Designing a nanobody against a PPOX class oxidoreductase

The nanobody covers a surface with two parts: a helix bearing exposed hydrophobic side chains, and a neighbouring patch of strands and loops that offers hydrogen bonds. This surface belongs to the target, a PPOX class F420-dependent oxidoreductase from Nitrososphaerota.

Target sequence: MVMDSDSLAILEKYKYINLETYKKNGQAVQTPVWFMISDNTILVQTMNTTGKIKRIRNNQKIRIMPCGIRGEPKGEWIEGTAKLADDAKIQEIARLRVKKYGFKAKMLGMFMKKENLAGIIIQI

Starting nanobody: QVQLQESGGGLVQAGGSLRLSCAASGTISSLVIMGWYRQAPGKEREFVAAISEGGRTIYADSVKGRFTISRDNAKNTVYLQMNSLKPEDTAVYYCAVLLALHGYSGAIEYWGQGTQVTVSS

A model of the two together, with the target as the first chain:
Amino acid sequence: MVMDSDSLAILEKYKYINLETYKKNGQAVQTPVWFMISDNTILVQTMNTTGKIKRIRNNQKIRIMPCGIRGEPKGEWIEGTAKLADDAKIQEIARLRVKKYGFKAKMLGMFMKKENLAGIIIQI
Amino acid sequence: QVQLQESGGGLVQAGGSLRLSCAASGTISSLVIMGWYRQAPGKEREFVAAISEGGRTIYADSVKGRFTISRDNAKNTVYLQMNSLKPEDTAVYYCAVLLALHGYSGAIEYWGQGTQVTVSS
Repeated sequence: MVMDSDSLAILEKYKYINLETYKKNGQAVQTPVWFMISDNTILVQTMNTTGKIKRIRNNQKIRIMPCGIRGEPKGEWIEGTAKLADDAKIQEIARLRVKKYGFKAKMLGMFMKKENLAGIIIQI
Repeated sequence: QVQLQESGGGLVQAGGSLRLSCAASGTISSLVIMGWYRQAPGKEREFVAAISEGGRTIYADSVKGRFTISRDNAKNTVYLQMNSLKPEDTAVYYCAVLLALHGYSGAIEYWGQGTQVTVSS
């Protein structure tokens, strides 16, 4: 089901979503992540070496659910698609992450090398 | 859970030196970034210095050349050597540990209780 702007506003209340991506064999892998919302999309910053990036390149279908830091469910699964951001979008995602998560995100960012950054753009 | 124990604060004359220590204990298999922050009365808490598990350091401009951060990974302890102290360095100094999670897509922060540093003229 495609969620409207009210549903996206509800998601903004949460600090984490559980991002489900799939291995080649169909096995689901769930990873709680920080996320930001902009222009009716859900944005995630991560390292380009993580398994979730490899899995998204192979299979763009994903699910998300609002969750706690360890994946504790706080809502229902929402189906969506994911694609990888280009360099310009990665920089925008980095700015939005600092805006939402403040000091923690700024500190992590100081130790994340630019060439290792990746961005994920999620449509639901 | 991570607990932080700070030590080494006190009163010192301008131009003097102090060394702060912060020992981290608890579930410590993934300590990534350790750092020091300070807060003067009536001001916001500000960044001083941080060090990664691999030893890379970052300093605030106001302390570069005077302060040195280091860590002992075997003891999970971070140190701040503060030289050439100025009255403007007077503050409560807080140790912080940041555990990066989920491929740097999340983090948990832990803070110490703070230690007072007072630099007299």

All structures and binding changes here come from computation, and none has been measured. Residues are numbered sequentially along each chain, without an antibody numbering scheme.

At the start, the binder's framework and CDRs surround target Phe103, Met107, Met110 and Phe111 on the helix, while CDR3 also reaches target Tyr16, Trp34, Thr46 and Ile69. Each mutant is made from the template, the best design so far.

1. What happens with L101K+Y104R+S105D, when Leu101 touches target Ile69, Tyr104 lies against target Met47, Leu108 and Met112, and Ser105 hydrogen-bonds to target Trp34, Gln45 and Thr46? The mutant is predicted to weaken binding greatly. No reliable pose emerges, so its contacts are unknown. Charges are probably costly in this closely fitted stretch of CDR3, though no single edit can be blamed.

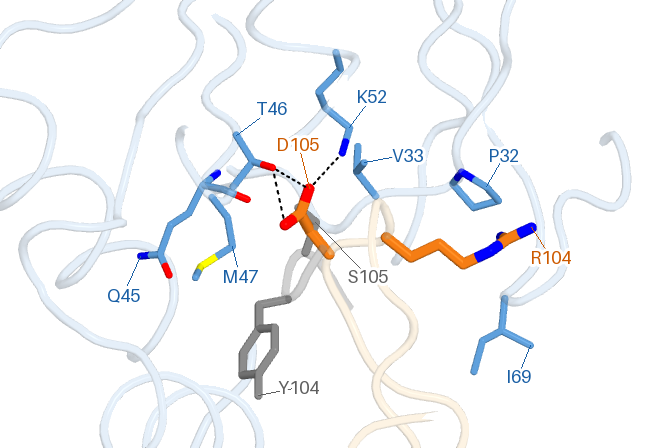
S105D and Y104R near target Val33, Gln45, Thr46 and Met47, with old side chains gray, new ones orange and target residues blue. Each close-up shows one of several predicted models, with close polar atoms joined by dashes; the text counts only contacts that most of the models share.

2. Ile58 touches target Met110 and Phe111, Leu98 meets target Lys104, Met107 and Leu108, and Ala107 rests on target Trp34 and Leu108. How does I58N+L98F+A107V fare? It is predicted to strengthen binding and becomes the template. Asn58 stays on target Met110, Phe98 lies against target Phe103 and Met107, and Val107 adds target Lys104, which also gains a salt bridge to binder Glu109. The larger hydrophobic side chains may fit the helix more fully.

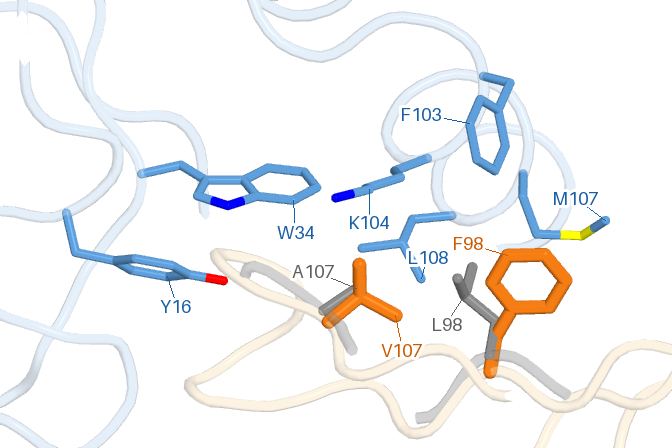
A107V and L98F with target Tyr16, Trp34, Phe103, Lys104, Met107 and Leu108.

3. What does I33D+G103N do, given that Ile33 in CDR1 touches target Phe111 and the Gly103 backbone hydrogen-bonds to target Thr46 and Met47? Predicted binding weakens sharply, and the binder cannot be placed with confidence. A carboxylate beside a hydrophobic ring, or a side chain where glycine fits closely, could each be responsible.

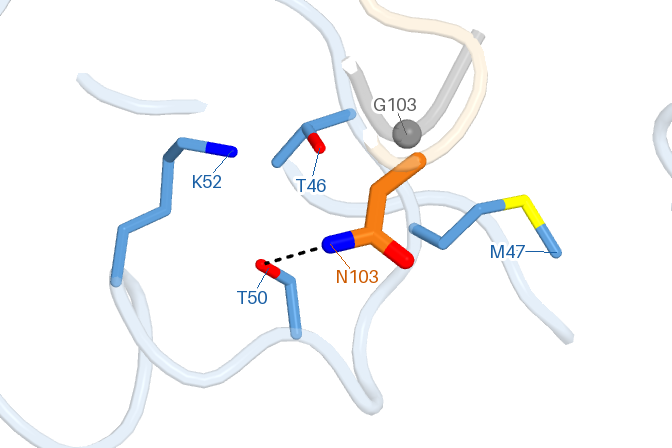
G103N with target Thr46, Met47, Thr50 and Lys52.

4. Ser52 in CDR2 touches target Phe111, Phe98 meets target Phe103 and Met107, and Glu109 pairs with target Lys104. What follows from S52G+F98Y+E109D? Binding is predicted to stay about the same, and the template stands. Gly52 only grazes target Phe111, Tyr98 keeps target Met107, and Asp109 preserves the salt bridge. Contacts gained elsewhere, such as binder Phe47 with target Phe103, may offset the losses.

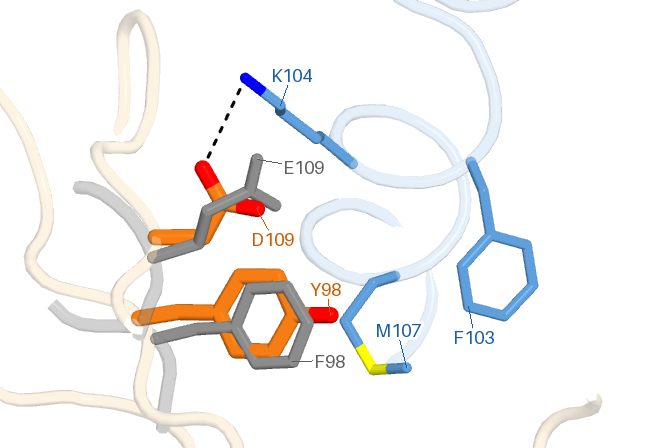
E109D and F98Y with target Phe103, Lys104 and Met107.

5. Ser52 and Arg56 both touch target Phe111, Arg56 hydrogen-bonds to the backbone of target Met110, and Gly103 bonds to target Thr46 and Met47. How does S52T+R56G+G103N compare? This mutant is predicted to weaken binding. Thr52 retains its contact, but Gly56 gives up the hydrogen bond and most of the ring contact. Asn103 touches target Thr50 in place of glycine's partners. Lost hydrogen bonds in both loops are a likely cause.

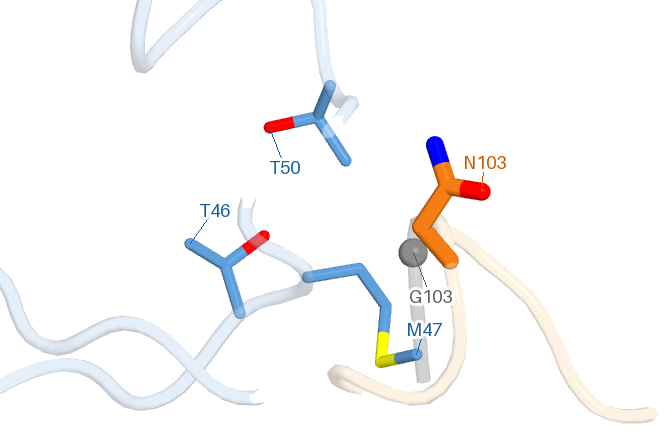
G103N with target Thr46, Met47 and Thr50.

6. Near the end of CDR3, Ile108 touches target Ile69, while Glu109 meets target Phe103 and forms the salt bridge to target Lys104. What is the effect of I108F+E109V? Together the edits are predicted to strengthen binding, and both are carried forward. Phe108 spans target Ile69 and Arg70, Val109 rests against target Lys104, and binder Tyr104 gains target Phe111. Added nonpolar contact seems to outweigh the lost salt bridge.

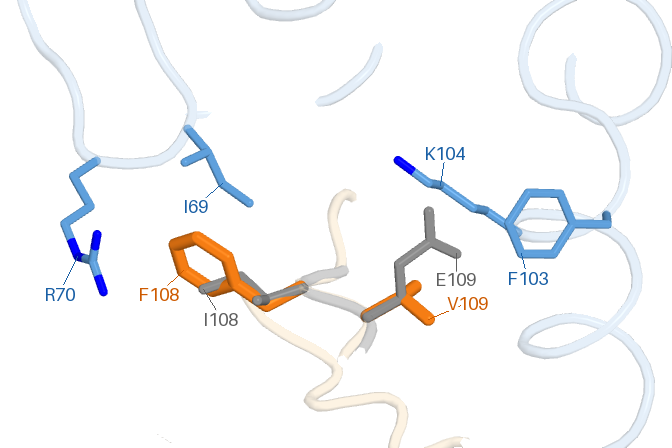
E109V and I108F with target Ile69, Arg70, Phe103 and Lys104.

7. What if G103S+S105G exchanges the glycine bonded to target Thr46 and Met47 with the serine bonded to target Trp34, Gln45 and Thr46? The exchange is predicted to weaken binding. Those hydrogen bonds disappear: the Ser103 backbone bonds to target Arg97 instead, and Gly105 hardly reaches the target. Binder Tyr104 shifts toward target Thr46 and Thr50, suggesting that the loop has slipped from its seat.

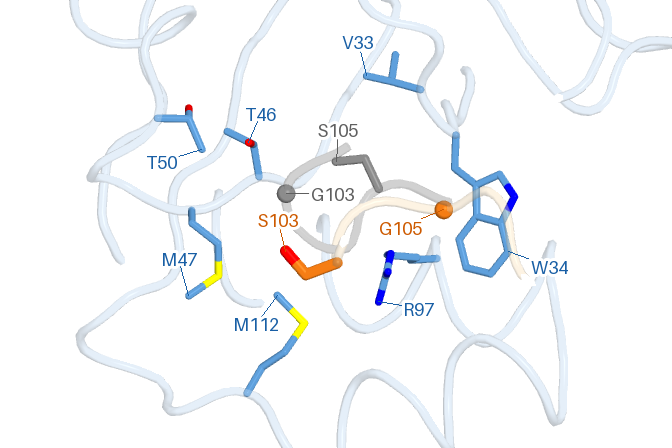
S105G and G103S with target Val33, Trp34, Thr46, Met47 and Arg97.

8. With Ser52 against target Phe111 and Phe108 across target Ile69 and Arg70, what does S52R+F108I change? Predicted binding is essentially unchanged, so the template stays. Arg52 still meets target Phe111, while Ile108 reaches only target Ile69. Either the contact with target Arg70 is worth little, or the new arginine compensates for its loss.

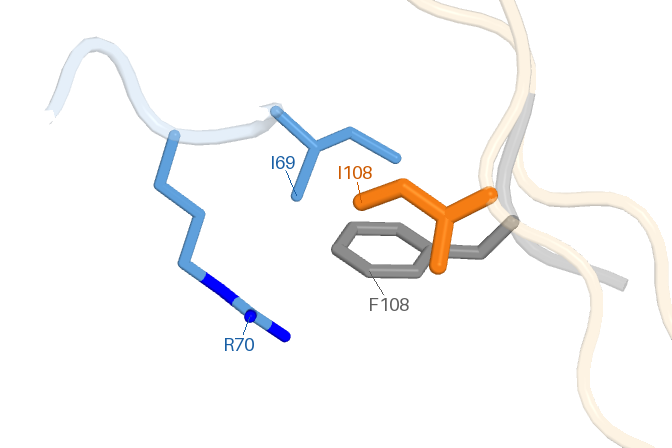
F108I with target Ile69 and Arg70.

9. Ile33 touches target Met107 and Phe111, Ile51 just brushes the latter, and Val107 sits among target Trp34, Lys104 and Leu108. Where does I33V+I51Q+V107K lead? A large weakening of binding is predicted, with no dependable pose. Lys107 would put a positive charge among hydrophobic groups and beside a target lysine. That is a plausible cause, although Gln51 might also disturb the nanobody's own fold.

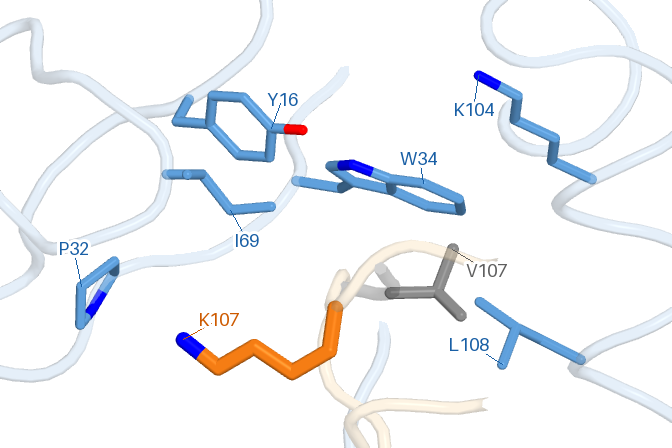
V107K with target Tyr16, Trp34, Lys104 and Leu108.

10. How does S52L+A100P fare, when Ser52 touches target Phe111 and Ala100 in CDR3 scarcely reaches target Leu108? The pair is predicted to strengthen binding and enters the template. Leu52 lies against target Phe111, Pro100 makes fuller contact with target Leu108, and binder His102 gains target Thr50. Leucine may suit the ring better, and proline may steady the loop, but their shares cannot be separated.

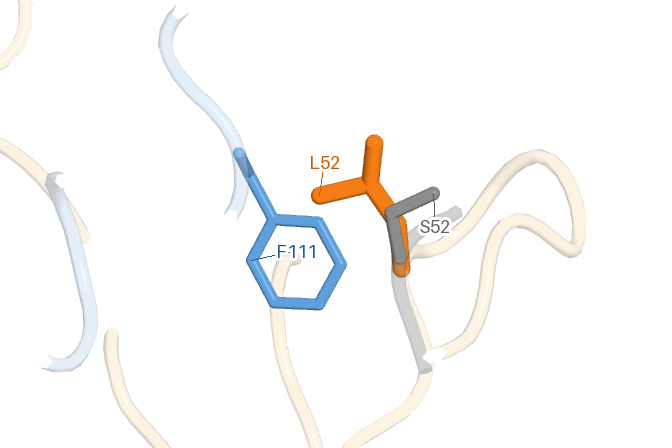
S52L with target Phe111.

11. Gly106 only skims target Tyr16, Trp34, Arg97 and Leu108, and Phe108 covers target Ile69 and Arg70. What comes of G106P+F108L? Binding is predicted to weaken. Pro106 touches target Tyr16, Pro32, Val33, Trp34 and Ile69, but Leu108 loses target Arg70, binder Leu101 loses target Tyr16, and binder Arg56 loses its hydrogen bond. Proline may gain its contacts by distorting the loop.

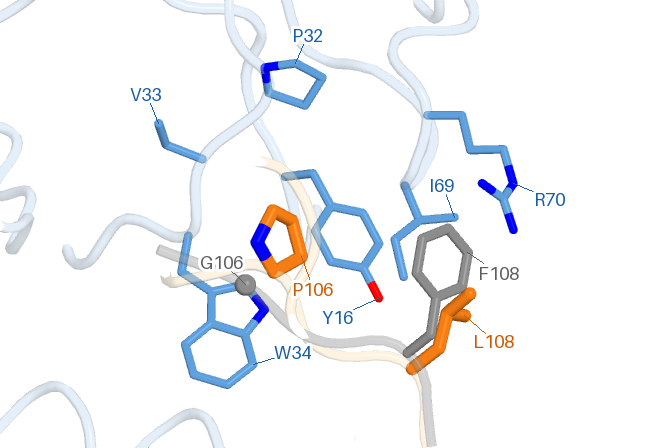
G106P and F108L with target Tyr16, Pro32, Trp34, Ile69 and Arg70.

12. What about P100Q+G106K+F108Y, which replaces the proline on target Leu108, the glycine near target Tyr16 and Trp34, and the ring on target Ile69 and Arg70? These edits are predicted to weaken binding severely. Gln100 has no lasting contact, Lys106 meets target Tyr16, Pro32 and Ile69, and Tyr108 adds a hydrogen bond to target Arg70. That bond apparently cannot repay the loss of proline and the insertion of a long, charged side chain.

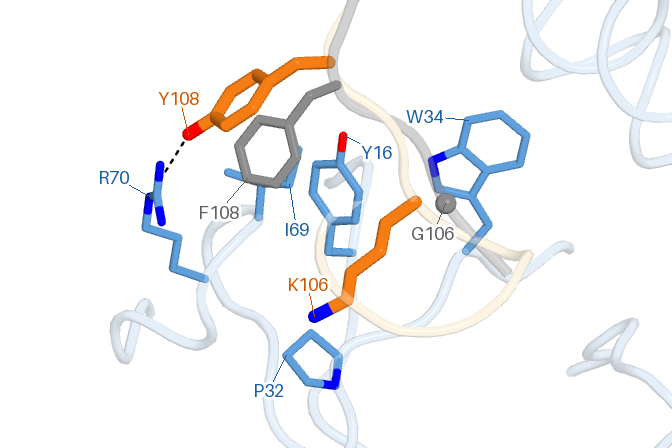
G106K and F108Y with target Tyr16, Pro32, Trp34, Ile69 and Arg70.

13. Leu52 rests on target Phe111, and Val107 on target Trp34, Lys104 and Leu108. What does L52I+V107Q do? It is predicted to weaken binding greatly. Both positions keep their partners, and Gln107 adds a hydrogen bond to the backbone of target Lys104, while binder Arg56 loses its bond to target Met110. The contacts do not explain so large a drop, though burying a polar amide may contribute.

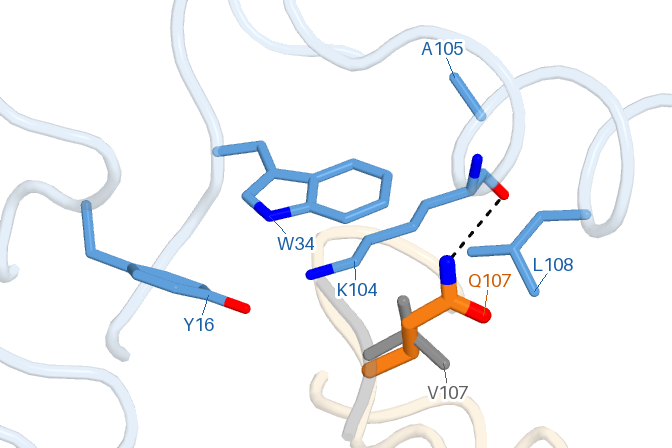
V107Q with target Tyr16, Trp34, Lys104, Ala105 and Leu108.

14. Ile33 meets target Met107 and Phe111, Leu52 shares that ring, and Gly106 lies near target Tyr16 and Trp34. How does I33V+L52I+G106A compare? Predicted binding weakens by a wide margin. Val33 and Ile52 keep the same partners, and Ala106 presses on target Tyr16 and Trp34. Binder Leu101 loses target Tyr16, and binder His102 moves from target Thr50 to Thr31 and Pro32. Even a methyl group may displace CDR3, but L52I, shared with the previous mutant, is also suspect.

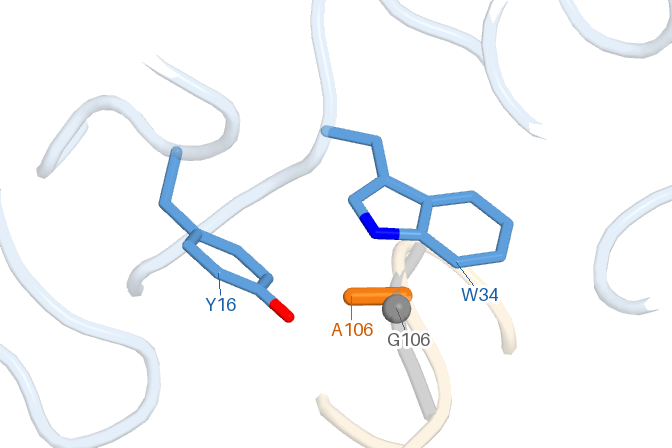
G106A with target Tyr16 and Trp34.

15. Arg56 touches target Phe111 and bonds to target Met110, close to the like charge of target Lys113, while Val107 meets target Trp34, Lys104 and Leu108. What results from R56K+V107T? Binding is predicted to hold roughly level, and the template is kept. Lys56 retains the ring contact but sheds both the hydrogen bond and the close charge, changes that may cancel. Thr107 preserves valine's contacts, probably because it has nearly the same shape.

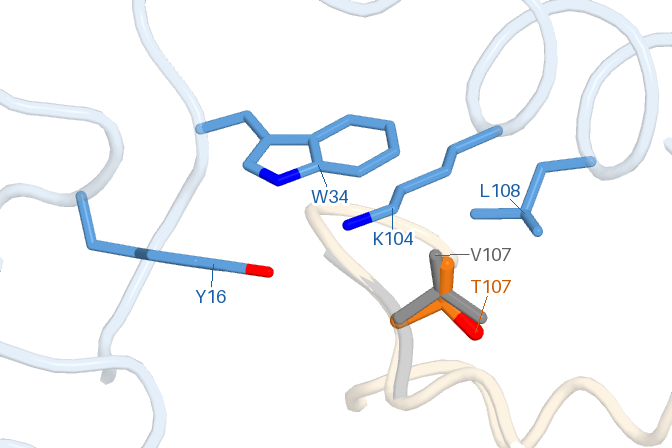
V107T with target Tyr16, Trp34, Lys104 and Leu108.

16. What is the effect of L52Y+G103S, with Leu52 on target Phe111 and Gly103 bonded to target Thr46 and Met47? The mutant is predicted to weaken binding. Tyr52 stays on the ring, but Ser103 loses glycine's hydrogen bonds and makes only faint contact, and binder Arg56 loses its bond to target Met110. As with the other replacements of Gly103, a side chain seems to keep the backbone from its partners.

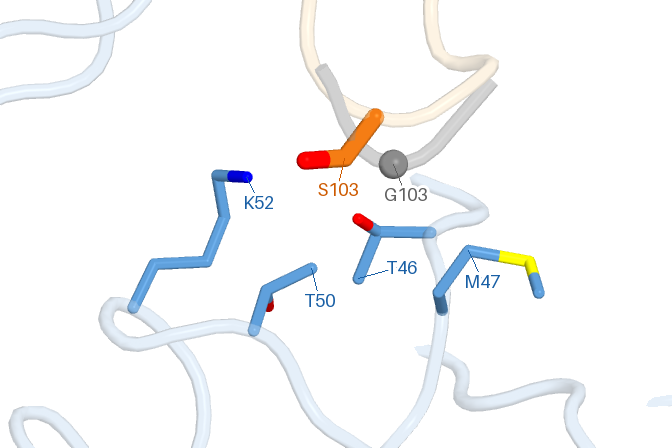
G103S with target Thr46, Met47, Thr50 and Lys52.

The best design overall is mutant 10, which carries S52L+I58N+L98F+A100P+A107V+I108F+E109V. It is predicted to bind far more strongly than the starting nanobody, and its interface is modelled with confidence.

Final nanobody: QVQLQESGGGLVQAGGSLRLSCAASGTISSLVIMGWYRQAPGKEREFVAAILEGGRTNYADSVKGRFTISRDNAKNTVYLQMNSLKPEDTAVYYCAVFLPLHGYSGVFVYWGQGTQVTVSS

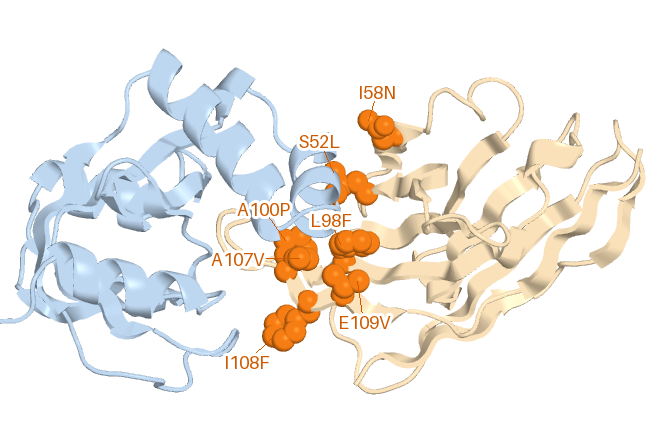
The whole final complex, with the target pale blue, the binder pale orange and side chains that differ from the start as orange spheres.

Against the target's helix, the predictions favor broad hydrophobic cover. Binder Tyr37, Phe98 and Trp111 meet target Phe103, while binder Ile33, Phe47, Ala50 and Leu52 together cover target Met107, Met110 and Phe111. Binder Pro100 and Val109 add nonpolar contact with target Leu108 and Lys104, and a salt bridge to that lysine appears dispensable. Binder position 52 accepts some variety, though both mutants with isoleucine there fare much worse.

Against the strands and loops, the predictions favor a closely fitted CDR3: glycine at binder positions 103 and 106, Tyr104 against target Leu108 and Met112, and Ser105 hydrogen-bonded to target Trp34, Gln45 and Thr46. Binder position 107 suits a compact branched residue, valine or threonine, and position 108 a hydrophobic one, such as phenylalanine or isoleucine, over target Ile69. The changes to avoid are side chains on either glycine, long polar residues at binder position 107, and charges at binder positions 33, 101, 104 and 105. Because every mutant combines edits, these preferences are inferred from patterns, and none is established by an edit made alone.